# Side-chain swaps in a minibinder against PAE0952

The target was UPF0215 protein PAE0952 from Pyrobaculum aerophilum.

Target sequence: MAIAESFQLSDGYSVYAGVRARRDGVVEDAAFALAKIGGTDGTSAASKILEALLRRDVSLVMLDGCIVSFYNWVDGEALYAKFKKPVACYVFEEPEGRVEEAVRKLFTDWEVRIEAIKKLGPPTVYYTKSGYKIYIRAWGIDPVDAGRAAEYCTGFGKIPEPLRVAKIIAGAARQFLKTLGKFRFLW

Starting binder sequence: SIKATISVLKEYLETKDPEEKEEIKKELKEKIKEEVIDIAGKLSKQIGSKEDEDEFEKTVEQLLKNMGKDFEKELNK

Here is the predicted structure of the unmutated complex.
Amino acid sequence: MAIAESFQLSDGYSVYAGVRARRDGVVEDAAFALAKIGGTDGTSAASKILEALLRRDVSLVMLDGCIVSFYNWVDGEALYAKFKKPVACYVFEEPEGRVEEAVRKLFTDWEVRIEAIKKLGPPTVYYTKSGYKIYIRAWGIDPVDAGRAAEYCTGFGKIPEPLRVAKIIAGAARQFLKTLGKFRFLW
Amino acid sequence: SIKATISVLKEYLETKDPEEKEEIKKELKEKIKEEVIDIAGKLSKQIGSKEDEDEFEKTVEQLLKNMGKDFEKELNK
């Protein structure tokens, strides 16, 4: 199972999409939630998606990063505690090294955000068999096992197919909401 | 289809009874979900053999923009 998001800064909101998909990327079901760009509701948005999609046979919840939607965040430990399913965040590029400095400059509530980011802890570096470097935070599963799960689901490159599909679906939903502007309450 | 989704949206806007409106809202959510799943399936087929992440992202962006334009065109009829 995977969750990804799509936004533009001008939207005021980020579209979160969760998918149950096969390792080949075929979608079985999807759900959506909104979070505020620069807000504090990322964990709540992810929680709504898990409430709608999570099944007993889901073995791992894969997140496309944990610091998302312009320094909003998804608290993987809180999701694991609530749903009793392993959670892993994946970062596929070199992480930003100055996140705390940026948060202090950009937000009046920077203390809350920095505390949330510290709670996430440092990522584990994982090298794929193909030689890609990915960065993993995990709860309820060893980061190395989360890395193997990501590789098992990866068709090409470094991005697991369920996360790739979740990103596409989030982008498509954003286009509908952009056109429907005044109907964001649908989600 | 986009046409079917817009038809349900227009029915939602015209309906005043709160219970009927809530049922149409559920149908609208399902239509949008069906459309985005279908789009993801089509994009997977078109791009599933690509090995260039940048070209993949550009193709996805273009297809999503085109979908948004088609949806807006149908809405404004």

All structures and changes in binding were computed predictions, not measurements.

## Ile32→Leu

The starting design served as the first baseline. Its Ile32, in helix 2, lay against target Phe176 and Trp187. The predicted effect of Ile32→Leu was that binding became neither stronger nor weaker, and the baseline was kept. The mutant could not be placed reliably, but leucine's similar size and hydrophobicity may explain the tolerance.

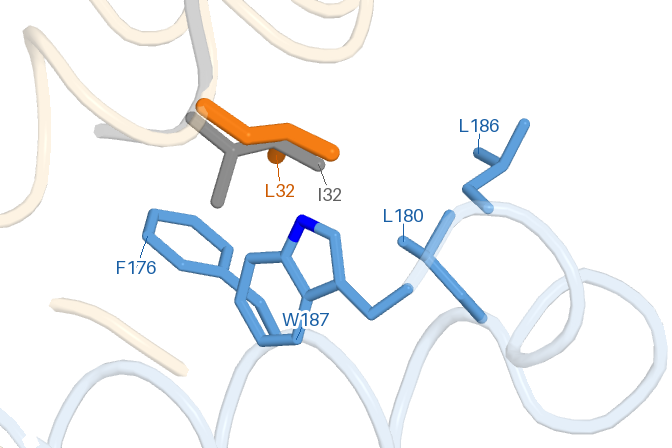
Binder Ile32→Leu, with the old side chain gray, the new one orange, and target Phe176, Leu180, Leu186 and Trp187 blue. In every panel, a dashed line is a polar contact in that particular model; the text follows the consensus of the predictions, so the two can differ.

## Glu53→Val and Met67→Leu

In binder helix 3, Glu53 touched target Ile159 and formed a salt bridge with Arg164, while Met67 met target Ala172, Gln175 and Phe176. Together, Glu53→Val and Met67→Leu worsened modelled binding and were dropped. The new geometry was uncertain. Valine cannot form a salt bridge, although either swap could have been responsible.

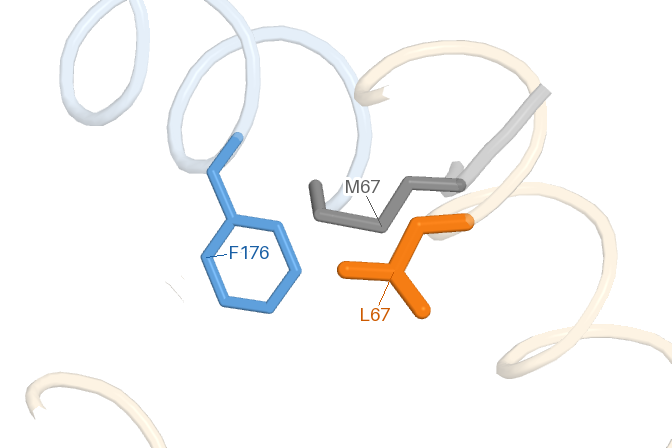
Met67→Leu near target Phe176, with the old binder overlaid on the new pose.

## Leu64→Ala

Binder Leu64, in helix 3, covered target Gly171 and Ala172. Predictions flagged Leu64→Ala as looser than the baseline, and leucine stayed. No dependable pose emerged. Such small target residues leave room for a larger partner, and alanine was probably too short to fill it.

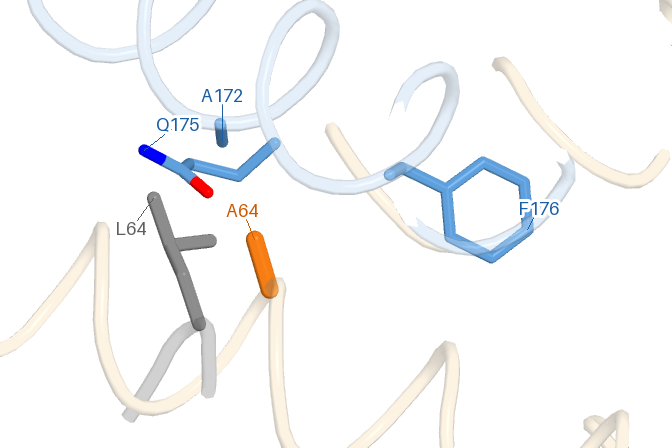
Leu64→Ala near target Ala172, Gln175 and Phe176, with the old binder overlaid on the new pose.

## Leu13→Trp

Binder Leu13, in helix 1, rested on target Phe183. The expected effect of Leu13→Trp was weaker binding, so the swap was discarded. The bulky indole may not have fitted where leucine did, but the structure was too uncertain to tell.

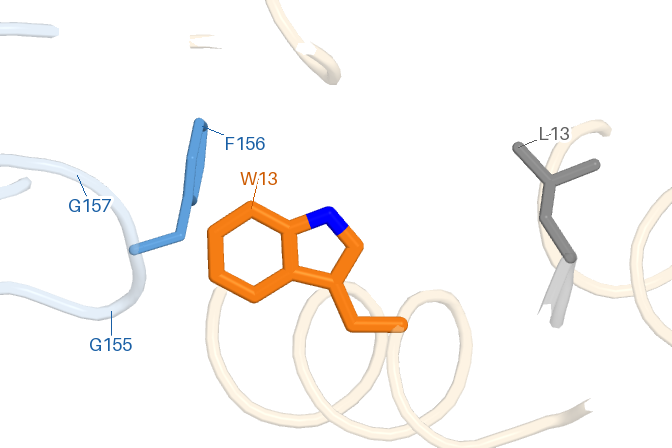
Leu13→Trp near target Gly155, Phe156 and Gly157, with the old binder overlaid on the new pose.

## Ile37→Val and Phe56→Leu

Binder Ile37, in helix 2, contacted target Val27 and Ala30, and Phe56, in helix 3, contacted target Arg164 and Ile168. Combining Ile37→Val with Phe56→Leu worsened predicted binding, leaving the baseline unchanged. The new contacts were unresolved. Both swaps removed hydrophobic bulk, so either could have loosened the packing.

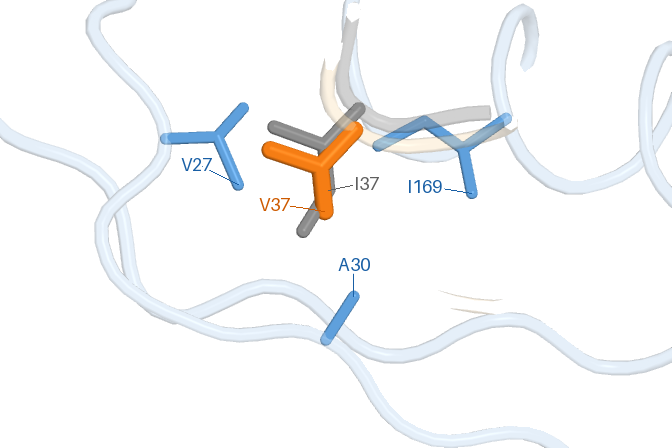
Ile37→Val beside target Val27, Ala30 and Ile169.

## Lys25→Trp and Glu53→Asp

Binder Lys25, in helix 2, lay along target Leu186, while Glu53 engaged target Ile159 and Arg164. Lys25→Trp with Glu53→Asp was flagged as looser in the predictions and was not kept. Without a trustworthy pose, crowding by tryptophan and the shorter reach of aspartate both remained plausible causes.

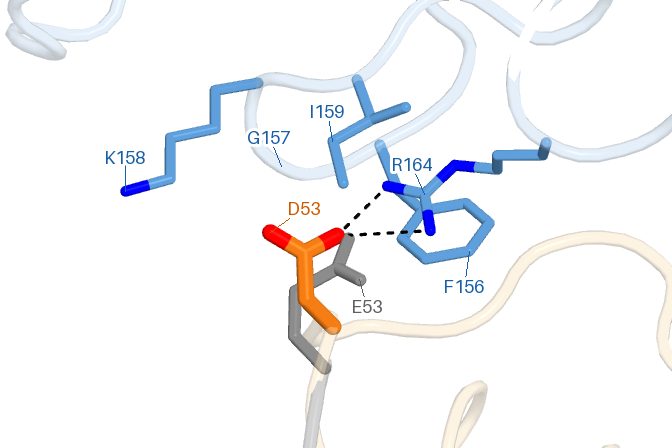
Glu53→Asp beside target Lys158, Ile159 and Arg164.

## Val36→Gln and Leu75→Asn

Binder Val36, in helix 2, sat among target Phe32, Ile169, Ala172, Ala173 and Phe176, whereas Leu75, in helix 3, only grazed target Thr179. The computed effect of Val36→Gln with Leu75→Asn was weaker binding, and both were dropped. The mutant's placement was unclear. A polar amide in the hydrophobic pocket seemed the likelier cause, though it was not tested alone.

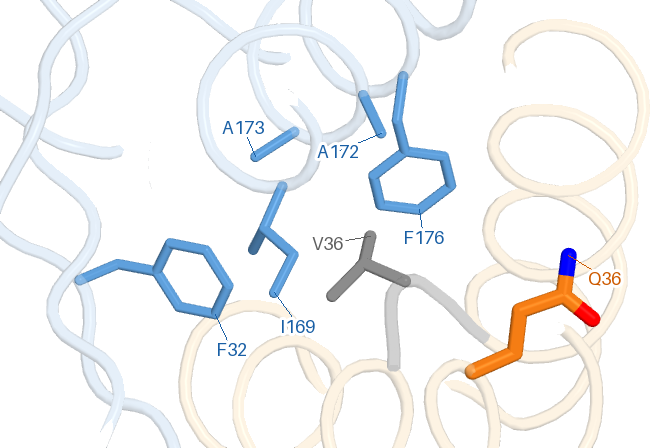
Val36→Gln among target Phe32, Ile169, Ala172, Ala173 and Phe176.

## Ile37→Val and Lys50→Ile

Binder Ile37 touched target Val27 and Ala30, and Lys50, in a binder loop, brushed target Phe156. Pairing Ile37→Val with Lys50→Ile improved predicted binding, and this mutant became the baseline.

Val37 retained only target Val27, Ile50 still brushed target Phe156, and binder Glu53 gained contact with target Lys158. These small changes did not clearly explain the gain. The result hinted that Phe56→Leu had harmed the earlier Val37 mutant, without proving it.

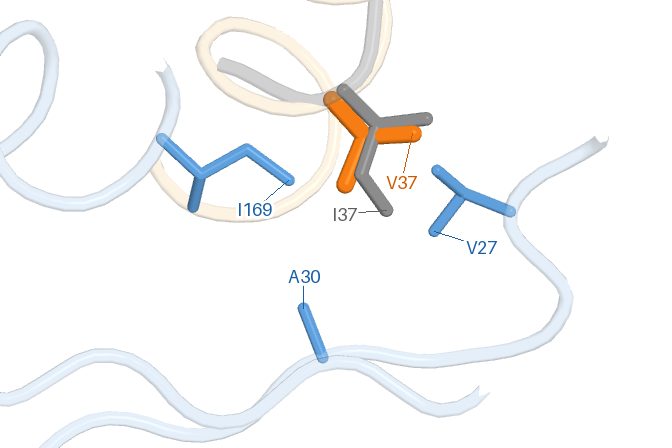
Ile37→Val with target Val27, Ala30 and Ile169.

## Ile50→Lys and Phe56→Tyr

In the new baseline, binder Ile50 skimmed target Phe156, and Phe56 leaned on target Arg164. Predictions flagged the reversion Ile50→Lys with Phe56→Tyr as tighter, and both were carried forward.

Lys50 remained marginal, while Tyr56 met both target Arg164 and Phe156. Binder Ser49 also gained target Phe156, although binder Leu43 and Glu53 lost target Ile168 and Lys158, respectively. Tyrosine's longer aromatic side chain may have helped span the target's loop and helix, but the reversion could also have contributed.

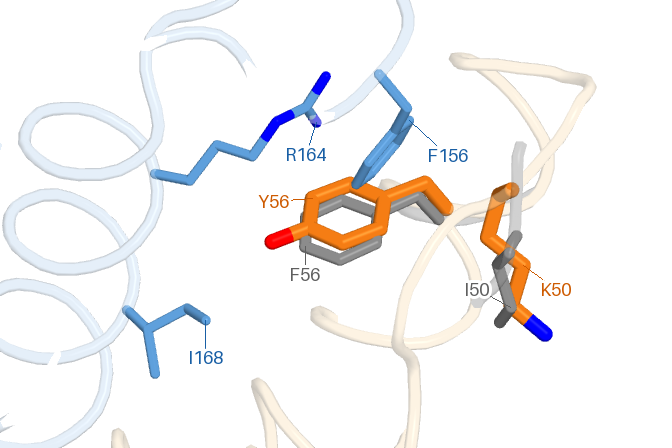
Phe56→Tyr and Ile50→Lys with target Phe156, Arg164 and Ile168.

## Leu28→Tyr and Glu35→Trp

In binder helix 2, Leu28 contacted target Leu186, and Glu35 contacted target Phe176. The predicted effect of Leu28→Tyr with Glu35→Trp was much weaker binding, so the baseline stood. No reliable arrangement was found. Either larger ring might have held the helix away from the target.

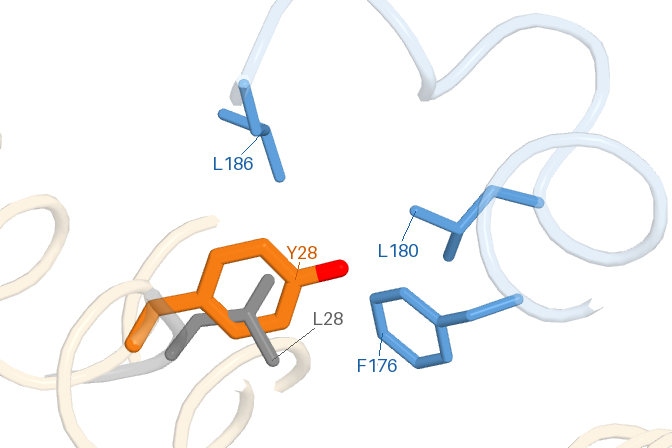
Leu28→Tyr near target Phe176, Leu180 and Leu186.

## Ala40→Ile

Binder Ala40, in helix 2, nestled against target Ile168 and Ile169. Ala40→Ile greatly worsened modelled binding and was rejected. Although the pose was uncertain, the result suggested that the helices approached too closely here to admit a branched side chain.

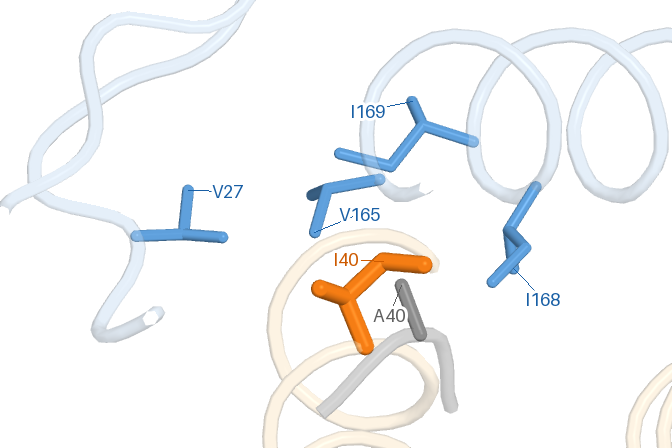
Ala40→Ile among target Val27, Val165, Ile168 and Ile169.

## Gly48→Leu and Phe71→Gln

Gly48, in the binder loop, lightly touched target Phe156, and Phe71, in helix 3, lay against target Phe176, Thr179 and Leu180. Predictions flagged Gly48→Leu with Phe71→Gln as probably looser, and neither was kept.

Leu48 made no consistent contact. Gln71 kept target Phe176 and hydrogen-bonded to Thr179 but lost Leu180. Among other shifts, binder Ala40 lost target Ile168. The hydrogen bond may not have repaid the lost aromatic packing, or replacing glycine may have strained the loop.

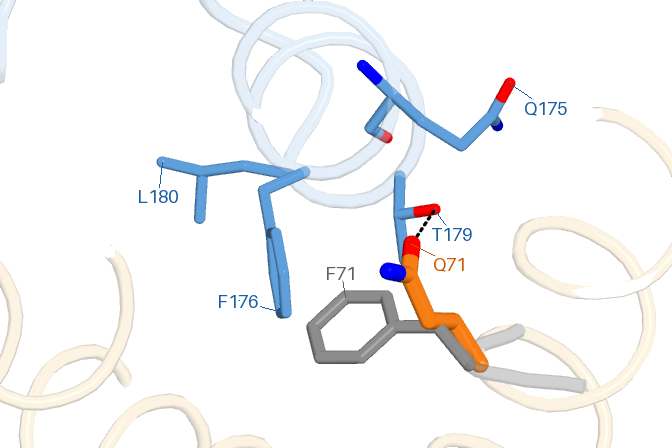
Phe71→Gln beside target Gln175, Phe176, Thr179 and Leu180.

## Val36→Leu and Glu53→Trp

Binder Val36 filled its hydrophobic pocket, and Glu53 paired with target Arg164. The expected effect of Val36→Leu with Glu53→Trp was far weaker binding, and the mutant was discarded.

The binder shifted, and Leu36 retained only target Phe32 and Ala173. Trp53 spread over target Phe156, Glu161, Arg164, Val165 and Ile168, without the salt bridge. An overfilled pocket, the lost charge pair, or both may have outweighed this added surface.

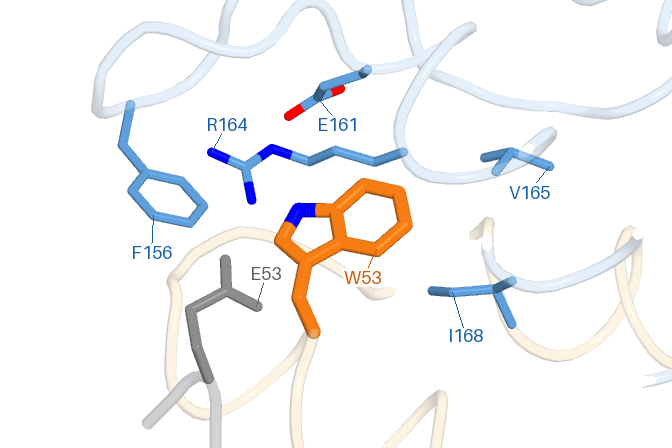
Glu53→Trp among target Phe156, Glu161, Arg164, Val165 and Ile168, with the old binder overlaid on the new pose.

## Gln46→Leu and Leu64→Ala

Binder Gln46, in helix 2, had no persistent target partner, while Leu64 covered target Gly171 and Ala172. Gln46→Leu with Leu64→Ala sharply worsened predicted binding and was dropped. The geometry was unresolved. Leu64→Ala had been unfavorable alone and probably contributed again.

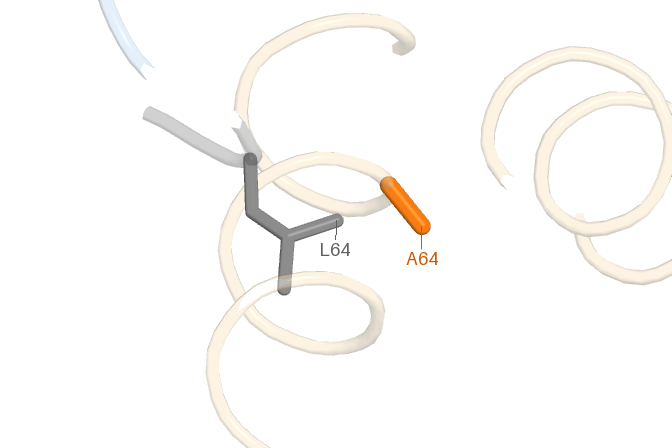
Leu64→Ala, with the old binder overlaid on the new pose and no target residue near enough to draw.

## Lys25→Ile and Lys50→Met

Binder Lys25 lay along target Phe185 and Leu186, and Lys50 just reached target Phe156. Predictions flagged Lys25→Ile with Lys50→Met as far looser, so both lysines stayed.

Ile25 kept only target Leu186, and Met50 remained peripheral. Binder Leu9, Tyr12 and Lys33 lost target Leu180, Phe185 and Ala30, respectively, though contacts appeared elsewhere. A poorer grip on the target's C-terminal tail may have mattered, but did not fully explain so large a decline.

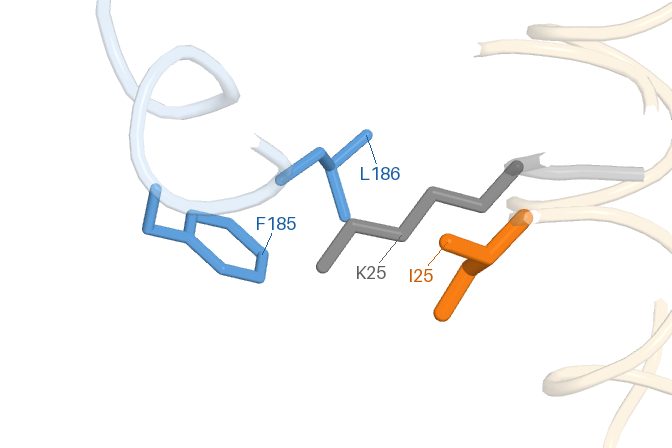
Lys25→Ile beside target Phe185 and Leu186.

## Glu53→Asp

Binder Glu53 held the salt bridge to target Arg164. The computed effect of Glu53→Asp alone was weaker binding, and glutamate was retained.

Asp53 preserved the bridge and added a hydrogen bond to the backbone of target Lys158. Despite some gains elsewhere, binder Glu35 and Val36 lost target Phe176, and Ser49 lost target Phe156. The shorter acid may have reached its partner at the expense of other packing.

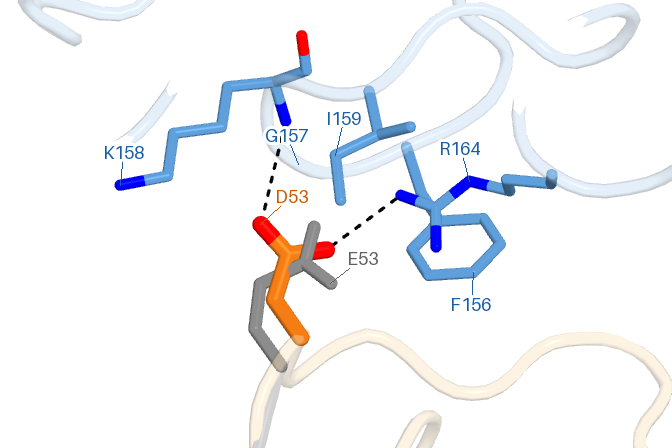
Glu53→Asp with target Phe156, Lys158, Ile159 and Arg164.

## Leu9→Tyr

Binder Leu9, in helix 1, touched target Leu180. Leu9→Tyr improved modelled binding and entered the baseline. Tyr9 kept target Leu180 and added Phe185, while binder Met67 lost target Phe176. The longer, aromatic side chain probably helped by reaching from the target's helix to its hydrophobic tail.

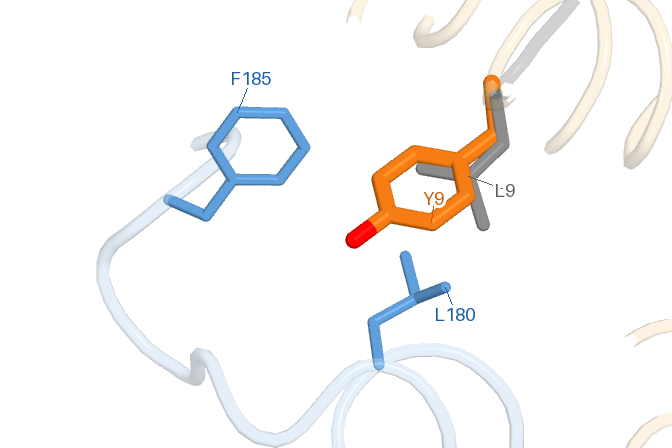
Leu9→Tyr beside target Leu180 and Phe185.

## Ser49→Ala and Leu64→Ala

Ser49, in the binder loop, contacted target Phe156, and Leu64 still covered target Gly171 and Ala172. Predictions flagged Ser49→Ala with Leu64→Ala as much looser, and neither was adopted. The mutant could not be positioned with confidence. A gap left by leucine again offered a likely reason, though losing serine may have added to it.

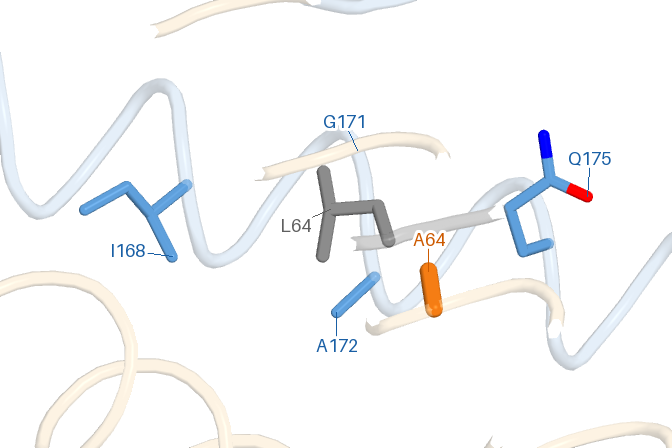
Leu64→Ala near target Ile168, Gly171, Ala172 and Gln175.

## The final design and what the predictions favored

The best design carried Leu9→Tyr, Ile37→Val and Phe56→Tyr. It had a confidently modelled interface and was predicted to bind far better than the start.

Final binder sequence: SIKATISVYKEYLETKDPEEKEEIKKELKEKIKEEVVDIAGKLSKQIGSKEDEDEYEKTVEQLLKNMGKDFEKELNK

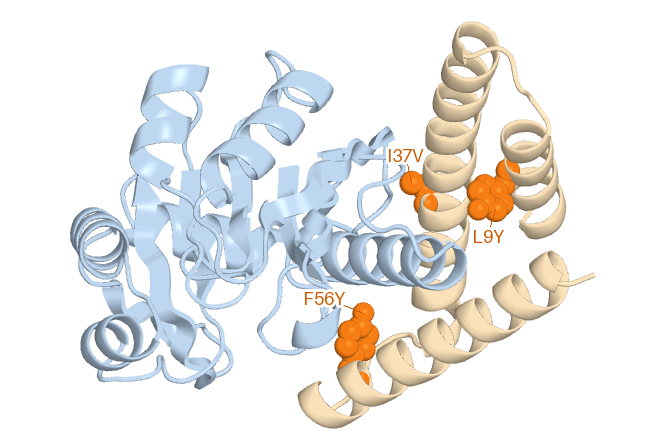
The final complex, with the target pale blue, the binder pale orange, and side chains that differ from the start as orange spheres.

The predictions favored a closely fitted hydrophobic core against the target helix bearing Ile168 to Leu180. On the binder, this meant compact Val36 and Ala40, a full-sized Leu64 over target Gly171 and Ala172, and probably an aromatic Phe71. Binder Tyr9, Tyr12, Lys25, Leu28, Lys29 and Ile32 held the target's tail from Phe185 to Trp187, with the lysines supplying both packing and hydrogen bonds to its backbone.

At the edges, binder Lys33 paired with target Asp29, and binder Glu53 with target Arg164, where glutamate was preferred to aspartate. Tyrosines at binder positions 9 and 56 reached phenylalanines in target loops, although only Tyr9 was tested alone.

The predictions disfavored enlarging binder Ala40, trimming Leu64 or placing tryptophan at position 13. Mutants that put glutamine or leucine at binder position 36, removed the charge at 53, replaced Lys25, or added rings at 28 and 35 also fared worse, though that evidence came only from paired swaps.